The target is the protein FAM72 from Chytridiomycetes.

Target sequence: MSSPSIHPQFRSKAVCTLNCRHCTTVICNRGMKAILLGDTRVELFSTDVPPFRVQLVEKDYMTRNCRCRIRDVACLGCGNVIGYHVTRPCERCLDSCNNGHFWMFLSDGVSAKERLDSTGVKTLLWAHLVKENTPTGCLGEAKYELLCR

Starting minibinder sequence: MSYEEIERLAFEEVKKMIPSLERLTSADGNISRIEVDVAGYRVLVYVFYDEETGKWYKLPSVVLRKLN

Folding the sequences together gives this model.
Amino acid sequence: MSSPSIHPQFRSKAVCTLNCRHCTTVICNRGMKAILLGDTRVELFSTDVPPFRVQLVEKDYMTRNCRCRIRDVACLGCGNVIGYHVTRPCERCLDSCNNGHFWMFLSDGVSAKERLDSTGVKTLLWAHLVKENTPTGCLGEAKYELLCR
Amino acid sequence: MSYEEIERLAFEEVKKMIPSLERLTSADGNISRIEVDVAGYRVLVYVFYDEETGKWYKLPSVVLRKLN
């Protein structure tokens, strides 16, 4: 089974470059601004592929609000923990309609800048990124943007 | 069987596919994202192609779910 297509509500989101707030090294060029479901005041960023210049640290652990397992992510430039990686999503979170990202970054750990498209004028959107063939099974409305934390 | 061993087996399956791997999802270069089923689990595997060494390296994976 291949990955589902990105839900329409995520297609209109801007693509961001994320930098470590502590040492400014570039973390990734495929950031998506997101909101933690359990606390909408919590601003996070997520990405769909392993980021640059980071290291998973410590052992994985189970999240407090669900049965997902995560590991902390540290910046290789400075050693600060700036986010986390979902190593095993729980069934509830996986079955929820979400953006399908497993790398999360804290808003106090990274800074974001929206990228521009090839014209240099318009915001680059996730809809503009090249997509592989994905199943069409999750085309309905999505309720969640991120898996647990 | 541990999740670490499941992830190792998933990488072994992906290694068999390397000659035909595409640089999928990644417009940003040399990462491939592959789902495989091994040992009763579905695993999302990322691999990185290092053009300097000509080798593929395993990146952290996700154990997505147990298959019934």
């Amino acid at each position: 089974m291949s990955s589902p297509s990105i839900h329409p509500q995520f297609r209109s989101k801007a693509v961001c470059t994320l930098n470590c707030r502590h040492c400014t090294t570039v973390i990734c060029n495929r950031g998506m601004k997101a909101i933690l479901l359990g606390d909408t005041r919590v601003e996070l960023f997520s990405t769909d592929v392993p980021p640059f210049r980071v290291q998973l640290v410590e052992k994985d652990y189970m999240t407090r609000n669900c049965r997902c397992r995560i590991r902390d992510v540290a910046c290789l430039g400075c050693g600060n923990v700036i986010g986390y990686h979902v190593t095993r999503p729980c069934e509830r979170c996986l079955d929820s309609c979400n953006n399908g990202h497993f790398w999360m970054f804290l808003s106090d750990g990274v800074s974001a800048k929206e990228r521009l498209d090839s014209t240099g004028v318009k915001t680059l959107l996730w809809a503009h990124l090249v997509k592989e063939n994905t199943p069409t099974g999750c085309l309905g409305e999505a309720k969640y943007e991120l898996l647990c934390r | 069987m541990s999740y670490e061993e499941i992830e190792r087996l998933a990488f072994e399956e992906v290694k068999k596919m390397i000659p035909s791997l595409e640089r999928l999802t990644s417009a940003d270069g040399n990462i491939s994202r592959i789902e495989v089923d091994v040992a009763g689990y579905r695993v999302l595997v990322y691999v990185f192609y290092d053009e300097e060494t000509g080798k593929w390296y395993k990146l952290p994976s996700v154990v997505l779910r147990k298959l019934n």

Every structure and every shift in binding described here comes from computer prediction, and none has been measured in an experiment.

We begin with T25P, in a binder loop, which gives a better predicted binder. The threonine rests against the target's E132, whereas the proline's backbone accepts a hydrogen bond from target R30. The binder moves, and its D28 trades a salt bridge with R30 for contact with target F52. Proline may stiffen the loop in a useful shape. This variant becomes the parent sequence, on which further changes are made.

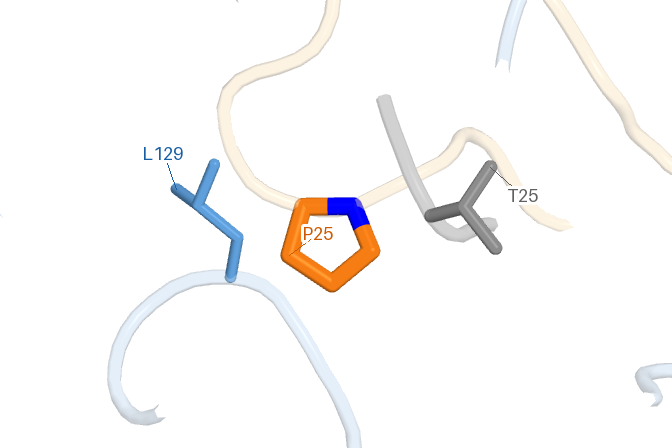
T25P near target L129, with the old binder laid onto the new pose, the old side chain in gray, the new one in orange and the target's residues in blue. Dashes in these pictures mark polar contacts in a single prediction; only those that persist from model to model count as bonds in the text.

Next is L64P, in the binder's fourth strand, and predicted affinity is far lower. The leucine lies against target F102, but with proline the binder cannot be placed reliably. Proline shortens the hydrophobic side chain and lacks a backbone NH, so it probably disturbs the strand as well as the contact. We keep the leucine.

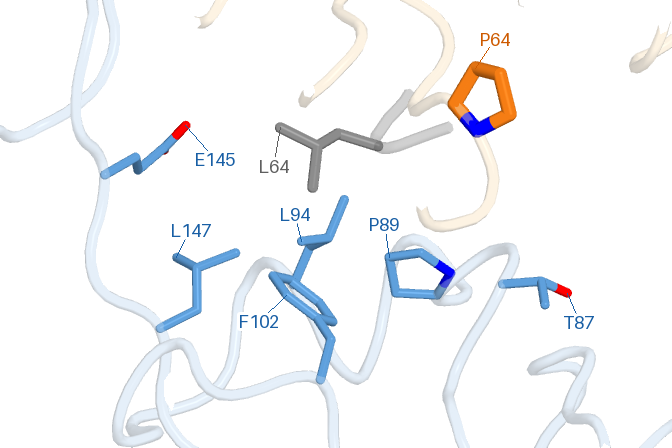
L64P laid onto the parent's pose, with target T87, P89, L94 and F102.

With R33K, in the first strand, predicted affinity is about the same. The arginine only grazes target D48, G100 and F102, and the lysine only grazes D48. Exchanging one positive side chain for another seems to matter little at such a loose contact, and the parent sequence stays.

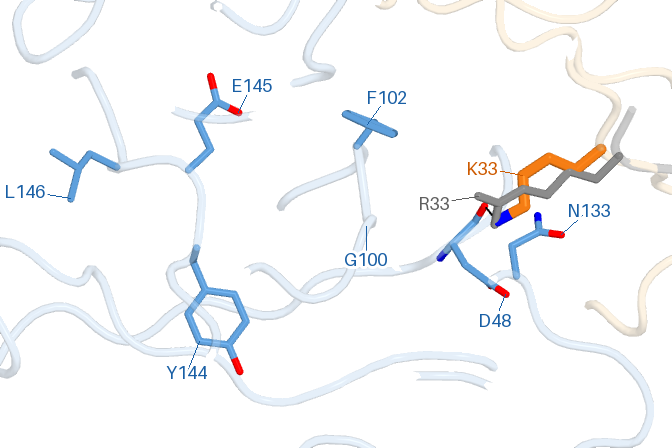
R33K with target D48, G100 and F102.

Back in the loop, P25K is predicted to bind about as well as the parent sequence. The pose moves, the backbone hydrogen bond to target R30 goes, and the lysine finds no lasting partner. So neither that bond nor proline's rigidity looks essential, and the earlier gain may owe something to removing threonine. Proline is retained.

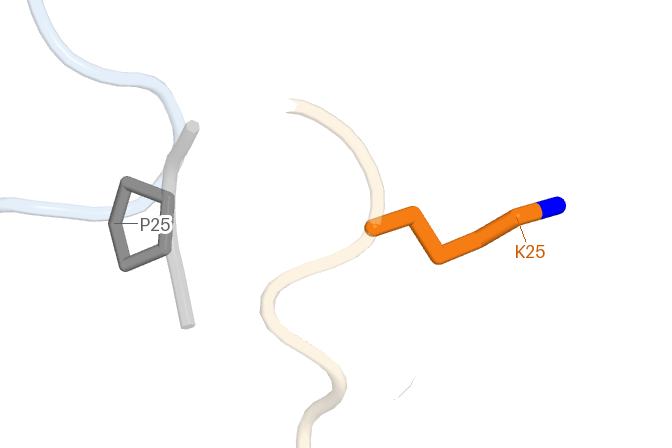
P25K, with the old binder laid onto the new pose and no target residue near enough to draw.

The next step, E35Y in the first strand, makes a poorer predicted binder and is set aside. The glutamate brushes target S2, and the tyrosine brushes target G100. Elsewhere, binder V63 loses its backbone hydrogen bond to target T87, which suggests that the ring unsettles the strand pairing indirectly.

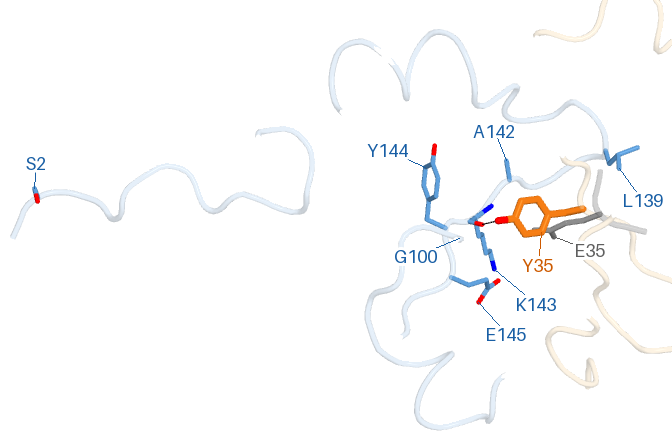
E35Y with target S2, G100 and Y144.

At the same position, E35W is predicted to bind worse than the parent sequence. In place of the faint contact with target S2, the tryptophan leans on target P4. The binder shifts, and its L64 reaches target P89. Added contacts evidently need not mean a better fit, and we keep the glutamate.

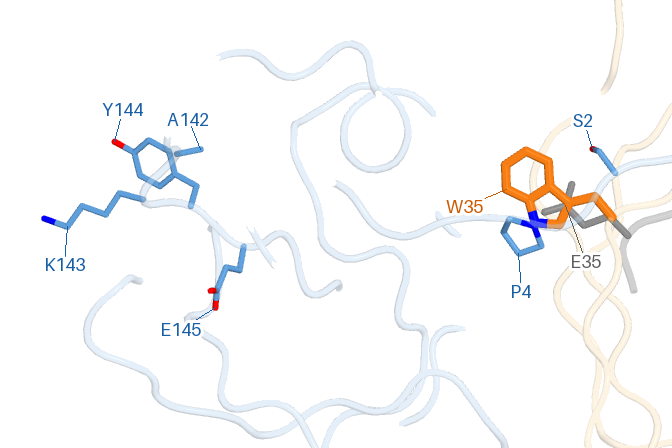
E35W with target S2, P4 and Y144.

Now take R65V, in the fourth strand, where predicted affinity comes out far lower. The arginine lies along target L94 and forms a salt bridge with target D95. Short, uncharged valine cannot supply that combination of reach and charge, which may be why no dependable pose emerges. The arginine stays.

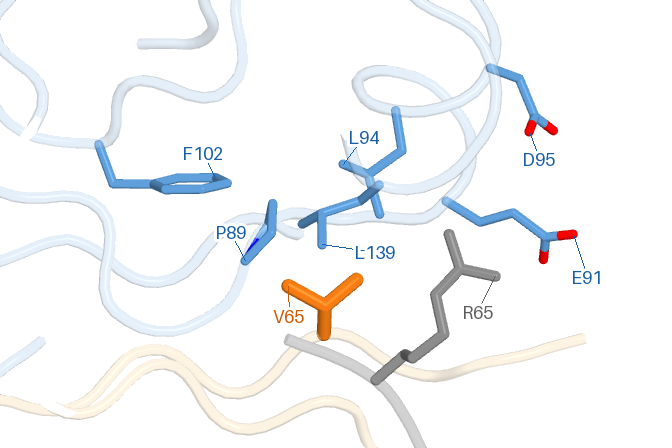
R65V with target E91, L94 and D95.

E35L leaves predicted affinity essentially unchanged. The leucine gives up the light touch on target S2 and has no stable contact of its own, while binder P25, R33 and P60 pick up contacts with target L129, P4 and P50, respectively. The negative charge at position 35 therefore seems dispensable, but the change is not carried forward.

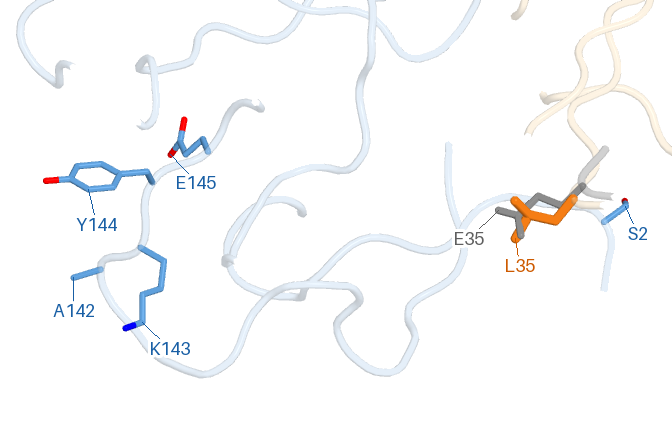
E35L with target S2 and A142 through E145.

In the binder's first helix, Y3W gives a comparable predicted binder. The tyrosine sits against target R88 and hydrogen-bonds to it, whereas the tryptophan, in a shifted pose, has no consistent contact. Those interactions with R88 apparently contribute little, or the new pose makes up for them. The parent sequence keeps its tyrosine.

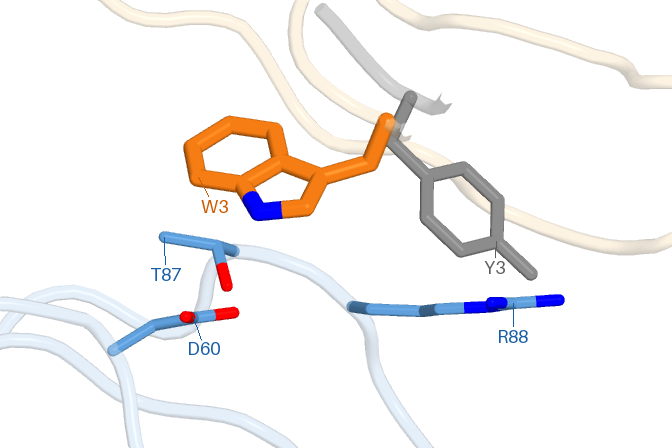
Y3W with target D60, T87 and R88.

We return to the fourth strand with R65M, which is predicted to bind far worse and is dropped. Methionine is long and flexible enough that it might cover target L94 as arginine does, but it cannot form the salt bridge to target D95, and the binder's placement becomes uncertain. Together with the valine result, this points to arginine's charged end as the important part.

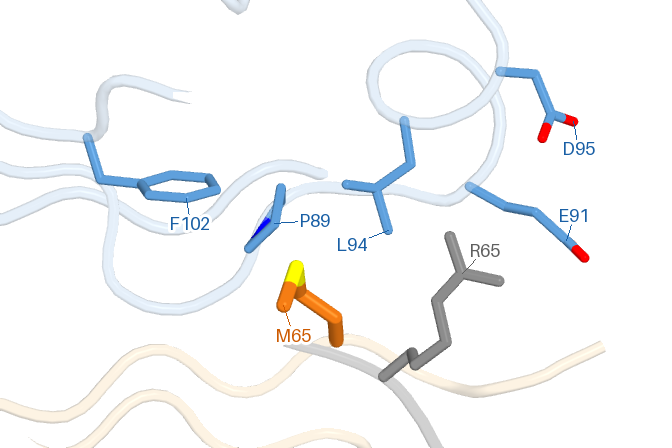
R65M with target E91, L94 and D95.

E35K reverses a charge in the first strand, and predicted affinity is lower. The slight contact with target S2 disappears, the lysine holds on to nothing, and the pose moves. Since leucine is tolerated, this position may dislike large rings and positive charge, although the contacts do not show why. The parent sequence is unchanged.

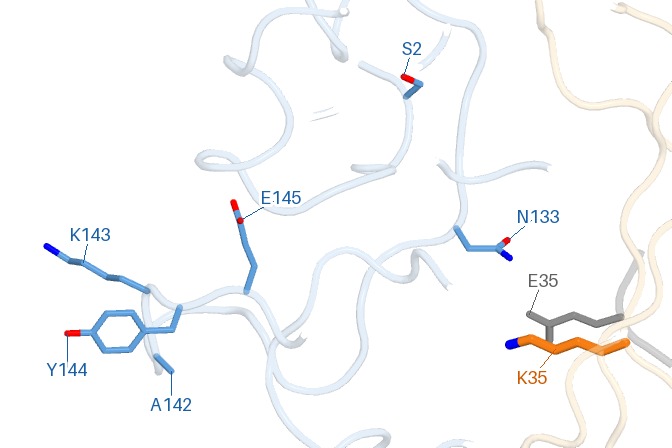
E35K with target S2, N133 and K143.

The change V63E, in the fourth strand, yields a far poorer predicted binder. The valine's backbone hydrogen-bonds to the backbone of target T87, and with glutamate there is no convincing pose. Valine favors an extended strand more than glutamate does, so the change may weaken this pairing while also bringing in an awkward charge. It is not kept.

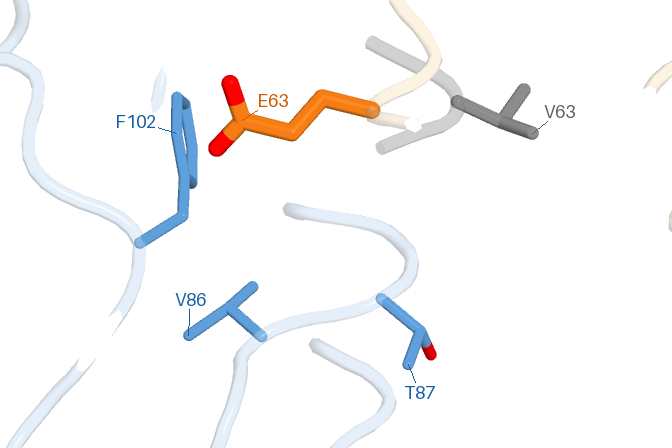
V63E laid onto the parent's pose, with target V86, T87 and F102.

One residue along, L64I is predicted to bind far worse. Leucine's contact with target F102 gives way to a complex that cannot be modelled with confidence. Isoleucine is just as large and similarly hydrophobic, but it branches closer to the backbone. With proline also failing, the site seems to need leucine's particular shape, and leucine stays.

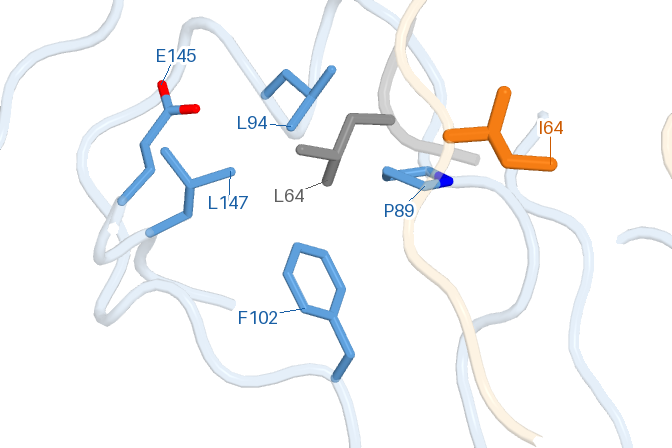
L64I laid onto the parent's pose, with target P89, L94 and F102.

With V63I, predicted affinity is higher. Isoleucine preserves the backbone hydrogen bond to target T87 and adds contact with target R88. As the pose adjusts, binder Y3 lets go of R88, hydrogen bond included, and settles against T87. The likely advantage is that isoleucine retains valine's strand-favoring branch while reaching a little farther. The parent sequence now carries T25P+V63I.

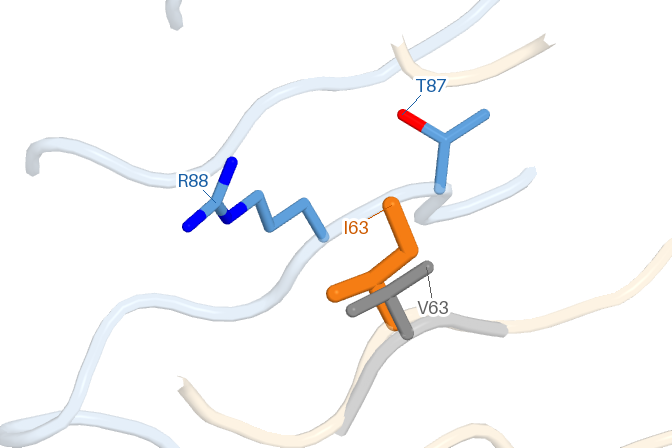
V63I with target T87 and R88.

The next step is S32F, in the first strand, and it is predicted to bind better. Neither serine nor phenylalanine is in steady contact with the target, so direct contacts do not explain the gain. In the nearby binder loop, however, the backbone of A27 gains a hydrogen bond to target R30, and D28 comes to rest on target V49. The ring may help position that loop. The parent sequence becomes T25P+S32F+V63I.

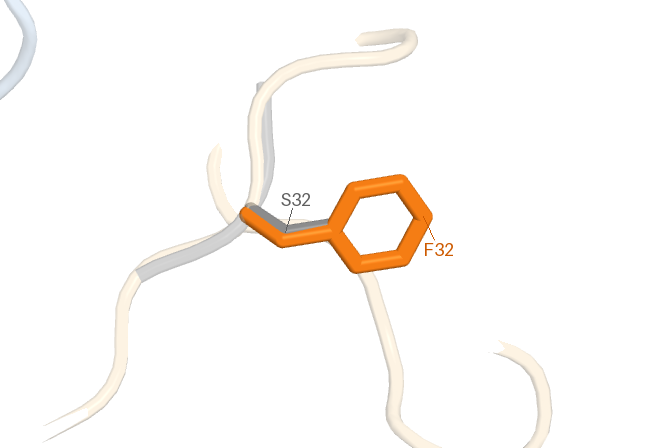
S32F, with no target residue near enough to draw.

Y3L, in the first helix, gives a poorer predicted binder. The tyrosine touches target T87, while the leucine meets target R69 and R88. The binder shifts, bringing its M17 against target L139 and A142 and its S20 against L139. Meanwhile, target R30 loses its hydrogen bond to binder A27, along with its packing and salt bridge with binder D28, a bridge the parent sequence has regained. Since tryptophan is tolerated in an earlier parent, an aromatic ring here may help orient the binder. We keep the tyrosine.

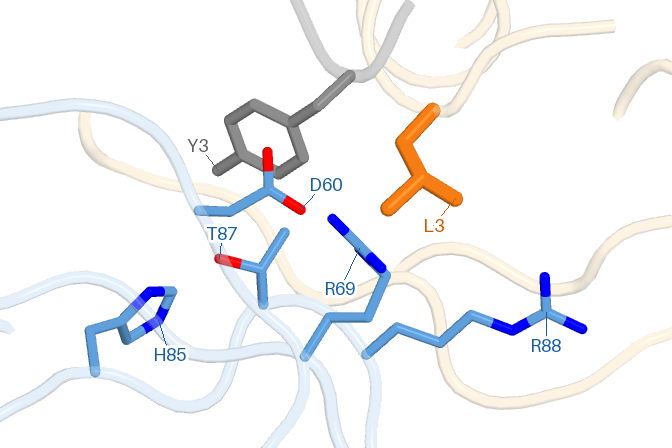
Y3L with target R69, T87 and R88.

For D28E, in the loop, predicted affinity hardly moves. Like aspartate, glutamate lies against target R30 and V49 and forms a salt bridge with R30. The loop appears to accommodate either length of acidic side chain, and the parent sequence keeps aspartate.

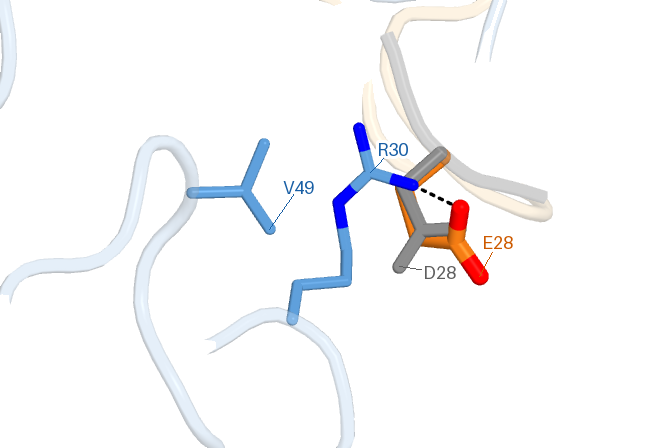
D28E with target R30 and V49.

I31F, in the first strand, is predicted to bind far worse. The isoleucine nestles against target V49 and F52. The phenylalanine keeps V49 but leaves F52 for target P50, L147 and R149, and makes a backbone hydrogen bond with L147. In the altered pose, binder L24 and F32 meet target Y144, while binder A27 loses its hydrogen bond to target R30, and binder D28 and Y41 part from target V49 and R88, respectively. The ring is probably too large for the original site and pushes the binder into a less favorable arrangement. Isoleucine stays.

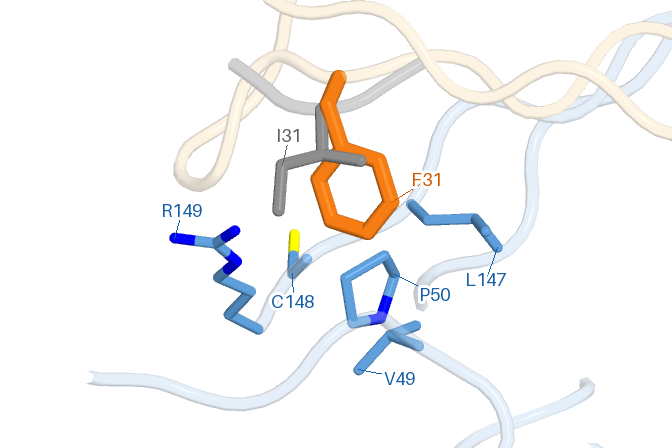
I31F, with the old binder laid onto the new pose, beside target V49, P50, L147 and R149.

With I63H, in the fourth strand, predicted affinity is far lower. The isoleucine pairs through its backbone with target T87 and touches target R88, whereas the histidine variant has no trustworthy pose. As with glutamate, a polar side chain that does not branch next to the backbone seems unable to support the pairing. The change is discarded.

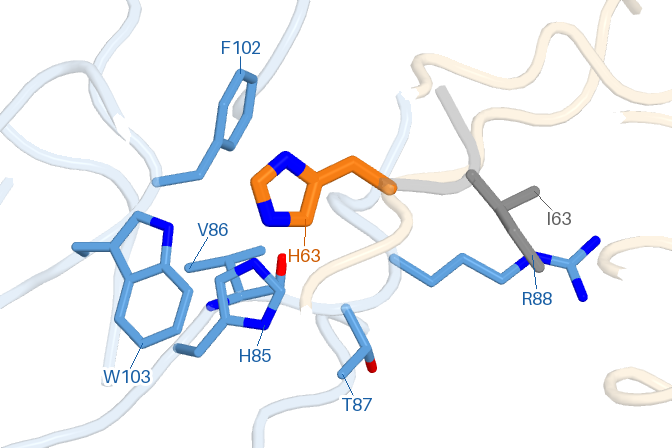
I63H laid onto the parent's pose, with target H85, V86, T87 and R88.

The best design of the series is therefore T25P+S32F+V63I. It is a far better predicted binder than the starting sequence, and its interface is modelled with confidence.

Final sequence: MSYEEIERLAFEEVKKMIPSLERLPSADGNIFRIEVDVAGYRVLVYVFYDEETGKWYKLPSVILRKLN

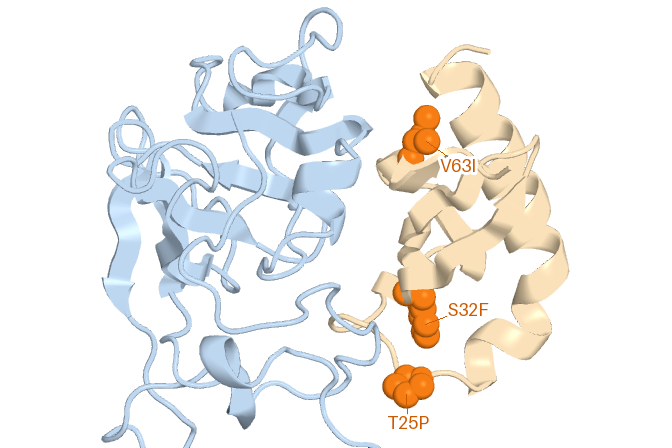
The whole final complex, with the target in pale blue, the binder in pale orange and the side chains changed by T25P+S32F+V63I as orange spheres.

So what does this target want from a binder? Above all, the predictions favor a strand that pairs with the backbone of target T87 and presents well-fitted hydrophobic side chains. At binder position 63, isoleucine does better than valine, and both do far better than the polar residues tried. Position 64 favors leucine, against target L94 and F102, with binder L44 and V62 also covering F102. Arginine is strongly preferred to valine or methionine at position 65, although it is not among the final model's contacts, so its role is less certain.

The predictions also favor covering the target loop from D48 to F52. Binder I31 fits against V49 and F52, alongside binder Y46, F48, L59 and P60, whose importance rests on modelled contacts alone. Nearby, either acidic residue at binder position 28 pairs with target R30. Phenylalanine at 32 seems to help indirectly, proline or lysine serves at 25, and position 3 appears to prefer an aromatic ring.

What the predictions disfavor is proline or isoleucine at binder position 64, glutamate or histidine at 63, phenylalanine at 31, and large rings or lysine at 35. Several of the poorer predicted binders gain new contacts, so judge a change by how well it preserves the strand pairing and the fit of the whole interface.